Substitutions at the interface of a minibinder with NmtR

The binder covers a mostly helical surface of the bacterial HTH-type transcriptional regulator NmtR, formed by two segments that lie far apart in sequence. One presents leucines and alanines beside a glutamate and a lysine, while the other presents isoleucines and a cysteine, flanked by a serine, an arginine and a phenylalanine.

Target sequence: MNNPPRKLQLTDLETLAQAAECLKVLAHPHRLRMLQMLRQGDFTVGELAESCGVASHVASEHLRLMQRCGFLESVKEGRRRYYQITETHLESILECIEARFGVKKVNTPTTRRAPSSP

Starting sequence of the 72-residue minibinder: SNEAIEEVFQEELAWLKEKGVSERGQELFRSLFEAGAKQILEEAGGKSEEEVIAQLRETAQVAAAFVFSVDQ

Predicted starting complex, target first:
């Protein structure tokens, strides 16, 4: 008998492809910026778009992609739509990125929506 | 090119090794990287090689962060 077989606990490749697709969705500078902002407060789609220097419909597309992966949920408050981070592991991923690449204090507005929370 | 893709992989793998990520975590990263690279290359369209490699590097960095986080 050669070496004893190693016991490996592996995720199947179809599930890894799904995970890779969602990680690819996450791997975008504007999406990461929006997530950093959403961790720190409630922002409108317009405020997220302004921070990234993109049109509001572009920001909306980014947010919908992240929602499809289960990273975000949308909540309506009156006539406005807000997004909230719902995936708890996303916090750890963002913390790792920030620790590795650094953060700096930027000219960001205070939280723009009303003080009430969903 | 395949050589640039391999460089991206080895850069992130080296970072994971430096952080003490287990052999199991390193294999997870390899699997995620290969799946992600395949998807990026299939979707490249008219993107330049420089754009494709930048997307791949960004994706690899996020995959490495994920692997590091779950390996803890």
């Amino acid at each position: 008998m050669n070496n004893p077989p190693r016991k490996l606990q592996l995720t199947d490749l179809e599930t890894l492809a799904q995970a890779a697709e969602c990680l690819k969705v996450l791997a975008h500078p504007h999406r990461l910026r929006m997530l950093q902002m959403l961790r720190q407060g409630d922002f409108t789609v317009g405020e997220l778009a302004e921070s990234c220097g993109v049109a509001s419909h572009v920001a909306s597309e980014h947010l919908r992609l992240m929602q499809r992966c289960g990273f975000l949920e949308s909540v309506k408050e009156g006539r406005r739509r807000y997004y909230q981070i719902t995936e708890t592991h996303l916090e750890s991923i963002l913390e790792c990125i920030e620790a590795r690449f650094g953060v700096k204090k930027v000219n960001t507005p205070t939280t723009r929506r009303a003080p009430s929370s969903p | 090119s395949n050589e640039a893709i391999e460089e991206v992989f080895q850069e992130e793998l080296a970072w994971l090794k430096e952080k003490g990520v287990s052999e199991r975590g390193q294999e997870l990263f390899r699997s995620l990287f290969e799946a992600g690279a395949k998807q990026i290359l299939e979707e490249a369209g008219g993107k330049s090689e420089e754009e494709v490699i930048a997307q791949l590097r960004e994706t690899a960095q996020v995959a490495a962060a994920f692997v590091f986080s779950v390996d803890q």

All structures and changes in binding described here are predictions, and none has been measured.

In the starting design, binder helix 2 lies along the first segment, with Leu32 against target Leu16, Ala19, Ala20 and Leu23. Helix 3 spans both segments, its Phe66 touching target Leu23 and Ile93. From helix 1, Glu12 forms a salt bridge with target Arg100, and Trp15 rests on target Cys96 and Arg100. Each trial is compared with the working design, the best variant up to that point.

(1) I40Y, in helix 2, is predicted to be neutral. Tyrosine lies against target Lys24 as isoleucine does, while binder Glu58 loses its contact with target Pro29. Either side chain can plausibly cover the aliphatic stem of the lysine, and the starting sequence remains the working design.

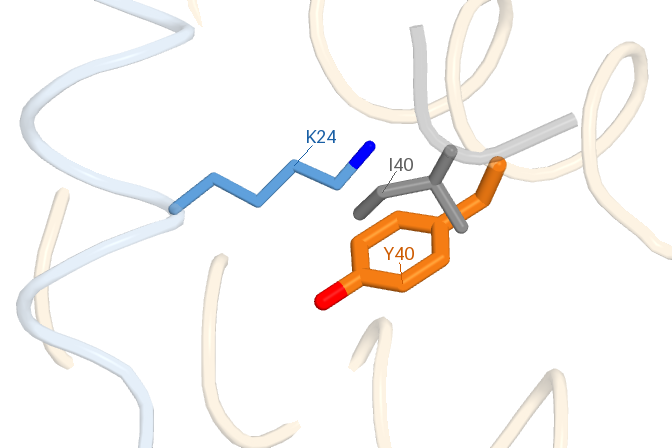
I40Y beside target Lys24, with the old side chain in gray, the new one in orange and the target residue in blue. The close-ups each come from a single predicted structure, whose polar contacts are dashed; a bond that most other predictions lack is treated as absent in the text.

(2) Together, L28F and Q39I in helix 2 are computed to be unfavorable. Binder Leu28 only grazes target Leu16, whereas Gln39 hydrogen-bonds to the backbone of target Ala17 and Glu21. An isoleucine side chain cannot make those bonds, but the variant has no reliable modelled placement, and the two substitutions cannot be judged separately.

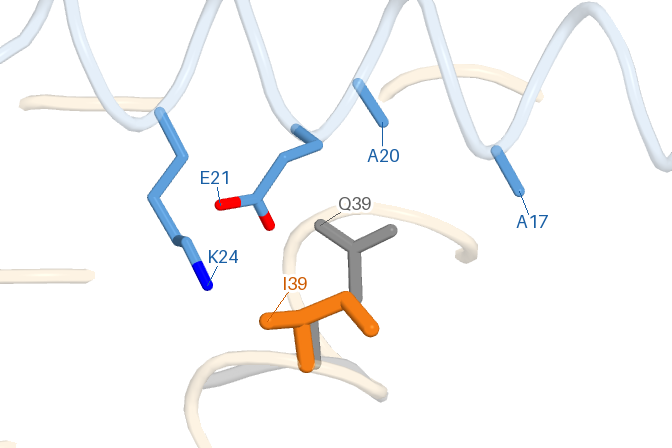
Q39I laid onto the earlier design's pose, with target Ala17, Ala20, Glu21 and Lys24.

(3) The helix 3 substitution E58L is predicted to be beneficial. Glutamate contacts target Pro29, and leucine reaches Ala27 as well, probably because an uncharged, branched side chain better suits these nonpolar neighbors. Elsewhere, binder Ala65 gains contact with target Ile93, and binder Ser69 loses its hydrogen bond to the backbone of target Ser92. E58L enters the working design.

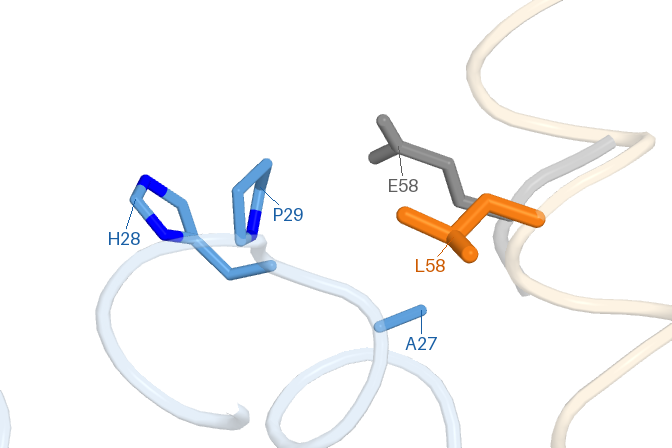
E58L with target Ala27, His28 and Pro29.

(4) F68R, near the end of helix 3, is computed to leave binding about unchanged. The phenyl ring rests on target Cys96, which arginine merely brushes, while binder Ile40 gains contact with target Lys24. The aromatic contact therefore seems dispensable, although the working design keeps Phe68.

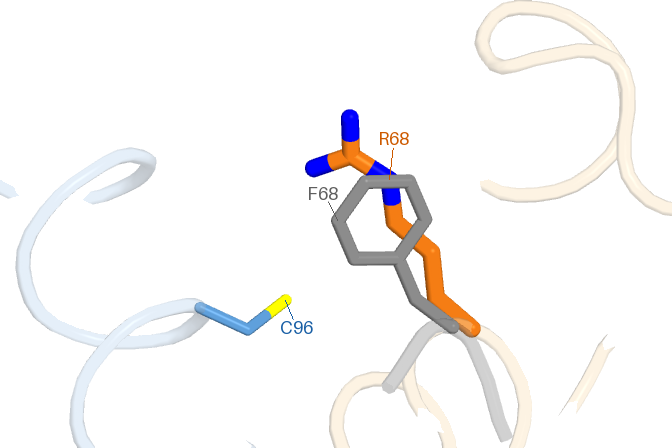
F68R beside target Cys96.

(5) A65H, in helix 3, is predicted to be strongly deleterious. The alanine methyl group sits against target Ile93 and Cys96, and with histidine the binder cannot be placed confidently. A polar ring probably needs more room than this site offers.

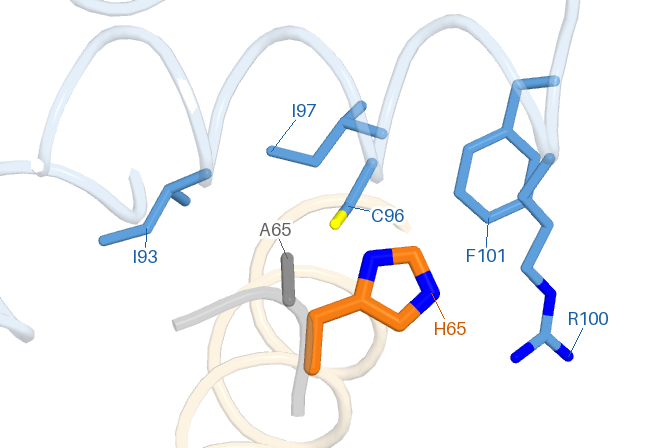
A65H among target Ile93, Cys96, Ile97, Arg100 and Phe101.

(6) At the same position, A65D is computed to be highly unfavorable. No dependable model of the complex results. Aspartate is smaller than histidine but still larger than alanine, and it would presumably have to shed water from its charge to approach target Ile93 and Cys96.

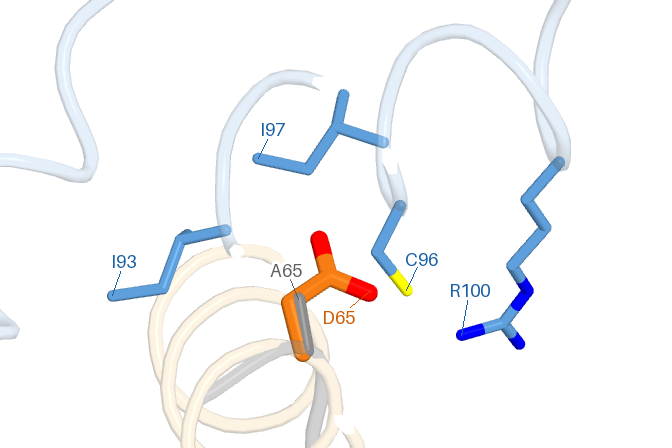
A65D superimposed on the earlier design's pose, with target Ile93, Cys96, Ile97 and Arg100.

(7) G36E, in helix 2, is predicted to be deleterious. Glycine makes only marginal contact with target Ala20. Glutamate extends toward target Ala20, Leu23 and Lys24 without settling on any, and binder Ala65 loses contact with target Ile93. A carboxylate appears poorly matched to this largely nonpolar patch, despite the nearby lysine.

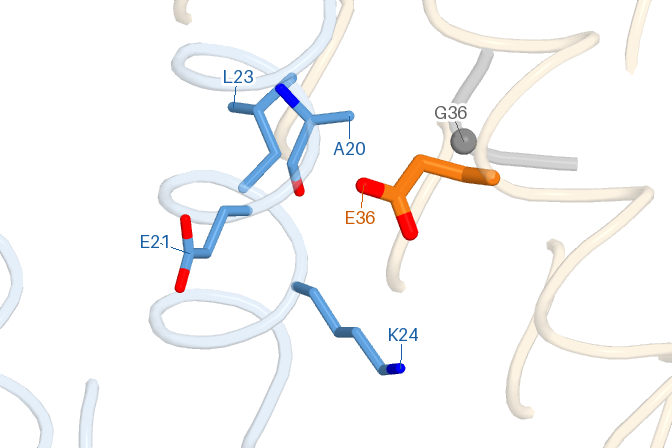
G36E with target Ala20, Glu21, Leu23 and Lys24.

(8) In helix 3, S69F is computed to be strongly unfavorable. The small serine lies against target Ser92, whereas the phenylalanine variant has no well-defined bound arrangement. The likely difficulty is fitting a large ring where the two proteins approach closely.

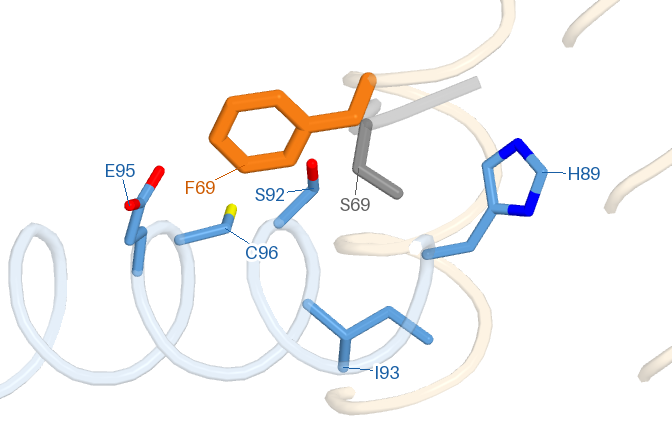
S69F with target His89, Ser92, Ile93, Glu95 and Cys96.

(9) A65W is predicted to be severely deleterious. An indole replaces the methyl group that meets target Ile93 and Cys96, and the binder's placement again becomes uncertain. Since a largely hydrophobic residue fares poorly alongside histidine and aspartate, excess size is the simplest shared explanation.

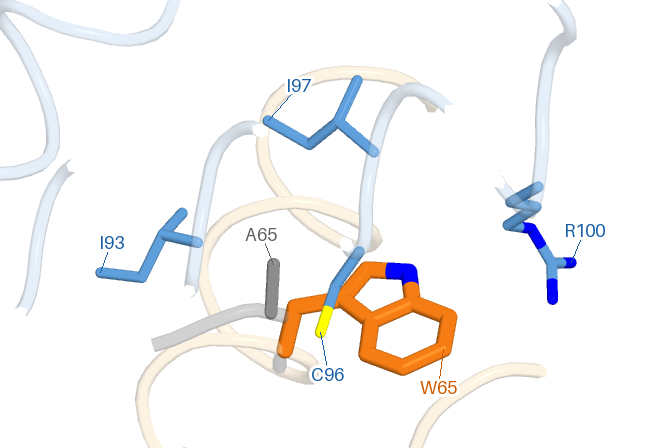
A65W among target Ile93, Cys96, Ile97 and Arg100.

(10) The substitution T59S, in helix 3, is computed to be unfavorable. Threonine sits against target Ala27, which serine scarcely reaches. The missing methyl group probably supplies useful packing, and the return of the hydrogen bond from binder Ser69 to the backbone of target Ser92 does not compensate.

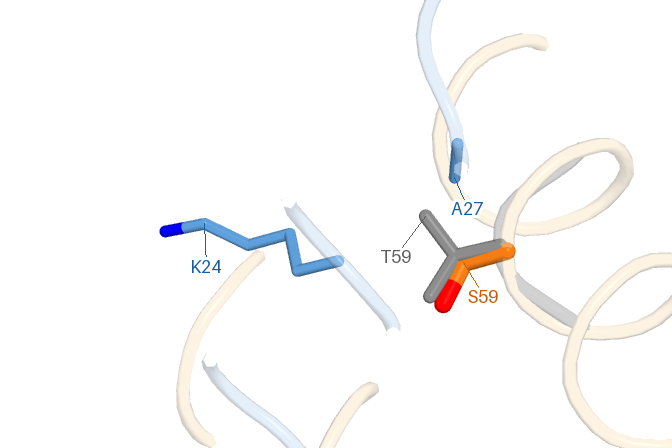
T59S beside target Lys24 and Ala27.

(11) Combining W15D in helix 1 with S69L in helix 3 is predicted to be strongly deleterious. In the working design, Trp15 covers target Cys96 and Arg100, and Ser69 meets target Ser92. The variant yields no trustworthy complex. Loss of the broad indole surface, crowding at binder position 69, or both could be responsible.

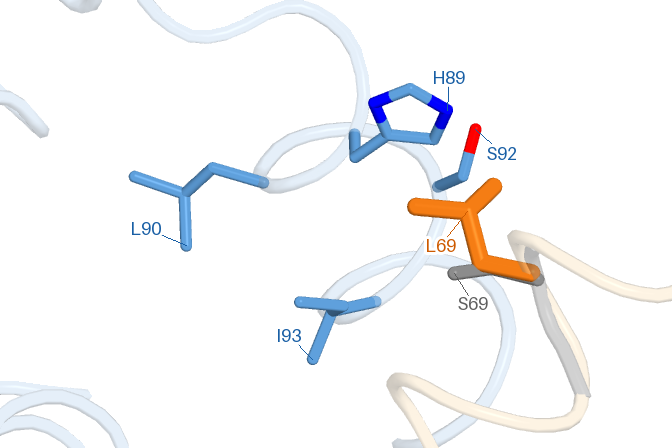
S69L laid onto the earlier design's pose, with target His89, Leu90, Ser92 and Ile93.

(12) Q39V alone is computed to be highly unfavorable. In the current working design, Gln39 only skims target Ala17, Ala20, Glu21 and Lys24, and the valine variant cannot be positioned reliably. Such light contacts do not explain so large an effect, although the hydrogen bonds in the starting model suggest that the reach and amide group of glutamine matter.

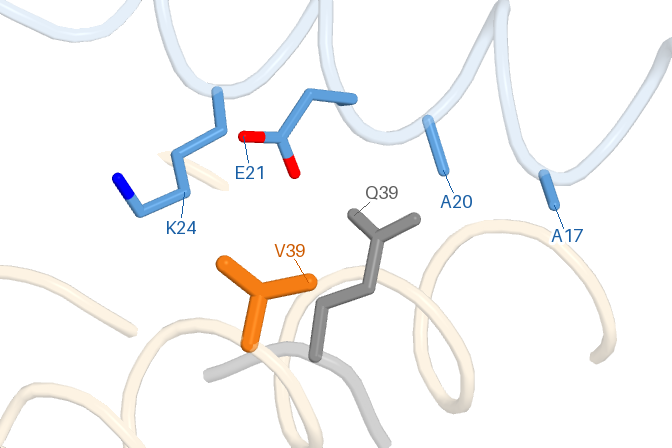
Q39V with target Ala17, Ala20, Glu21 and Lys24.

(13) S31Q, in helix 2, is predicted to be beneficial. Serine hardly reaches target Leu16, whereas glutamine lies against it, and binder Ile40 gains contact with target Lys24. The longer side chain may cover the leucine with its methylene groups while leaving its amide in water. S31Q joins E58L in the working design.

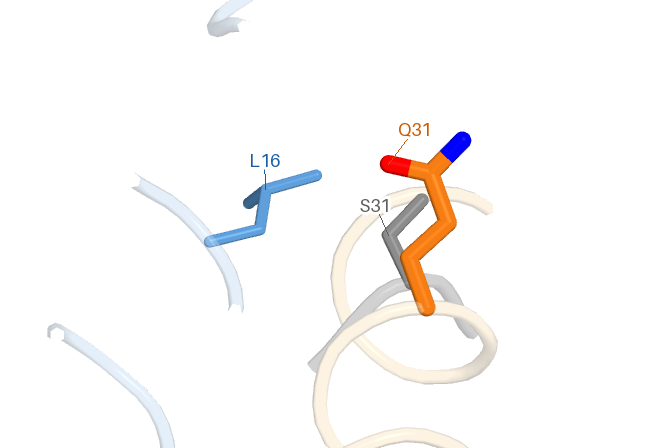
S31Q beside target Leu16.

(14) The pairing of Q39M in helix 2 with F66I in helix 3 is computed to be unfavorable. Methionine contacts target Ala20 and Glu21 but lacks the hydrogen bond that glutamine makes here to the backbone of Ala17. Isoleucine keeps the contact of binder Phe66 with target Ile93 but not Leu23. Binder Thr59 and Ala63 now meet that leucine, while binder Ile40 and Thr59 lose target Lys24. Either substitution could account for the result.

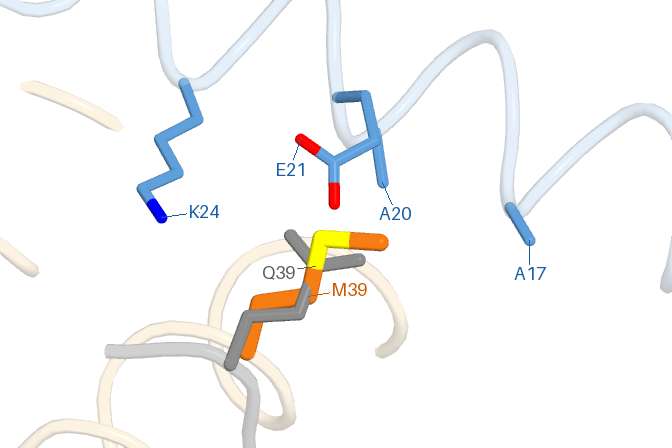
Q39M with target Ala17, Ala20, Glu21 and Lys24.

(15) Together, R24E and G36I in helix 2 are predicted to be strongly beneficial. Binder Arg24 only brushes target Gln9, and its replacement has no persistent target contact. Where Gly36 grazes target Ala20, isoleucine rests on both Ala20 and Leu23. Binder Gln39 gains packing and a hydrogen bond with target Lys24, binder Leu32 exchanges target Ala19 for Leu16, and binder Val62 loses target Leu23. Filling a nonpolar gap at position 36 would explain the contrast with G36E, but a contribution from R24E cannot be excluded. Both substitutions are carried forward.

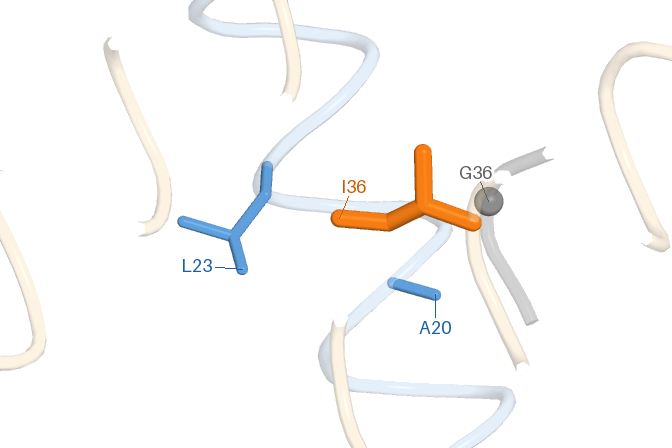
G36I with target Ala20 and Leu23.

(16) E43R in helix 2, with A63S in helix 3, is computed to be strongly unfavorable. Binder Glu43 forms a salt bridge with target Lys24 while lying near the like-charged Glu21. Arginine reverses this arrangement, pairing with Glu21 and approaching Lys24. At binder position 63, both alanine and serine touch target Leu23 only lightly. The lysine may be the more valuable partner, but the contacts do not explain the size of the effect, and neither substitution is tested alone.

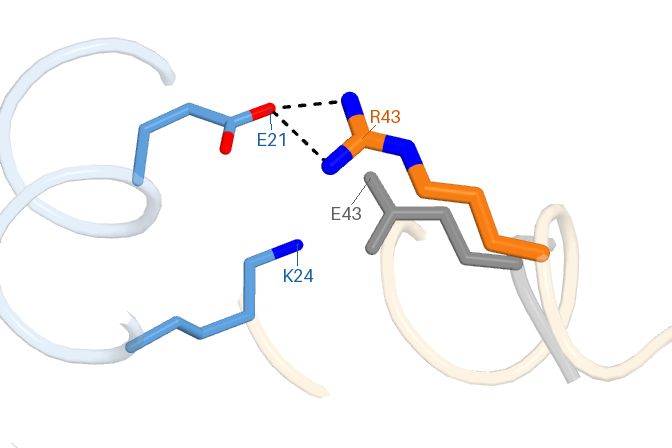
E43R with target Glu21 and Lys24.

(17) L32W, in helix 2, is predicted to be highly deleterious. Leucine bridges target Leu16 and Leu23, whereas tryptophan retains only Leu23. Binder Gln39 also loses its hydrogen bond and packing with target Lys24, and binder Ala65 loses target Ile97, suggesting that the bulky ring disturbs the seating of both helices.

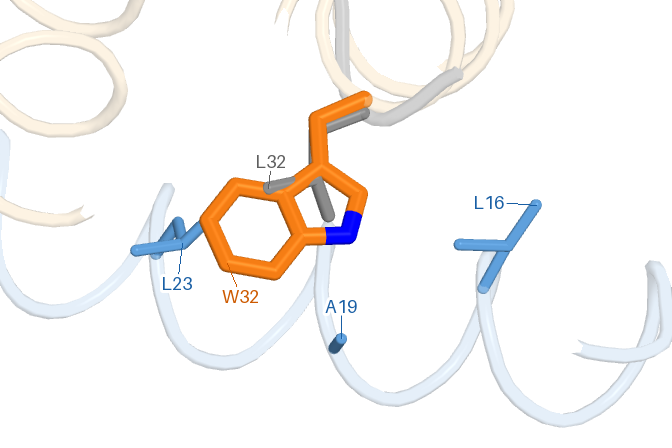
L32W among target Leu16, Ala19 and Leu23.

(18) The substitution E43P is computed to be unfavorable. Proline makes no stable contact with the target, so the salt bridge to target Lys24 disappears. Binder Gln39 loses its hydrogen bond to the same lysine, and binder Ile36 loses target Leu23. Besides removing the charge, proline may distort helix 2, since it lacks a backbone amide hydrogen. The working design retains Glu43.

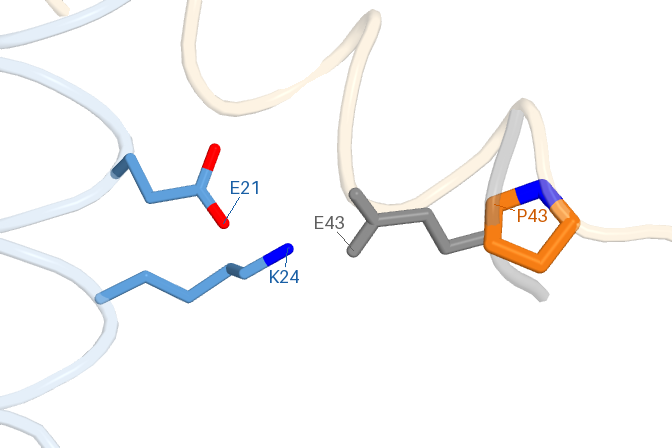
E43P with target Glu21 and Lys24.

The best design overall is that of trial 15, which carries R24E, S31Q, G36I and E58L. Its predicted binding is far more favorable than that of the starting design, and its interface is modelled with confidence.

Final sequence: SNEAIEEVFQEELAWLKEKGVSEEGQELFRQLFEAIAKQILEEAGGKSEEEVIAQLRLTAQVAAAFVFSVDQ

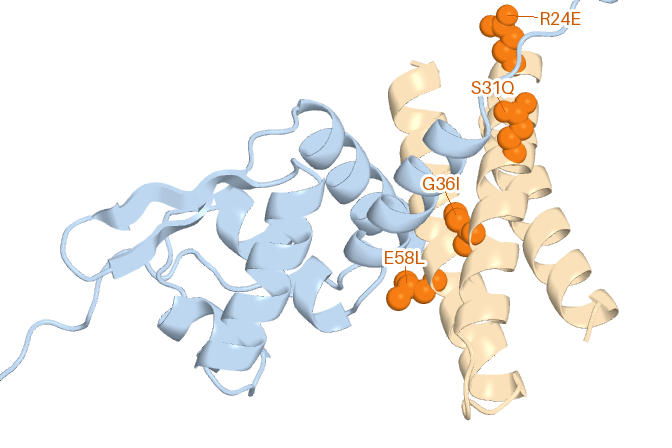
The whole final complex, with the target in pale blue, the binder in pale orange and the side chains that differ from the start as orange spheres.

The predictions favor a binder that covers the target's nonpolar residues from Leu16 to Pro29 with medium-sized side chains. On helix 2, these are Leu32 and, judging from a paired substitution, Ile36, with Gln31 extending the coverage of target Leu16. On helix 3, Leu58 and Thr59 suit the patch around target Ala27. The favored polar residues are binder Gln39, which hydrogen-bonds to the target backbone and to target Lys24, and binder Glu43, which pairs with that lysine. Binder Glu12, Trp15, Gln61, Val62 and Phe66 also carry modelled contacts, although no trial isolates their contributions.

Against the target helix bearing Ser92, Ile93 and Cys96, the predictions favor small side chains, namely binder Ala65 and Ser69. They weigh against added bulk at either position, tryptophan at binder position 32, glutamate at 36, valine and possibly other nonpolar residues at 39, proline and possibly arginine at 43, and serine at 59. Binder positions 40 and 68 appear more permissive, accepting tyrosine and arginine, respectively, with little change in predicted binding.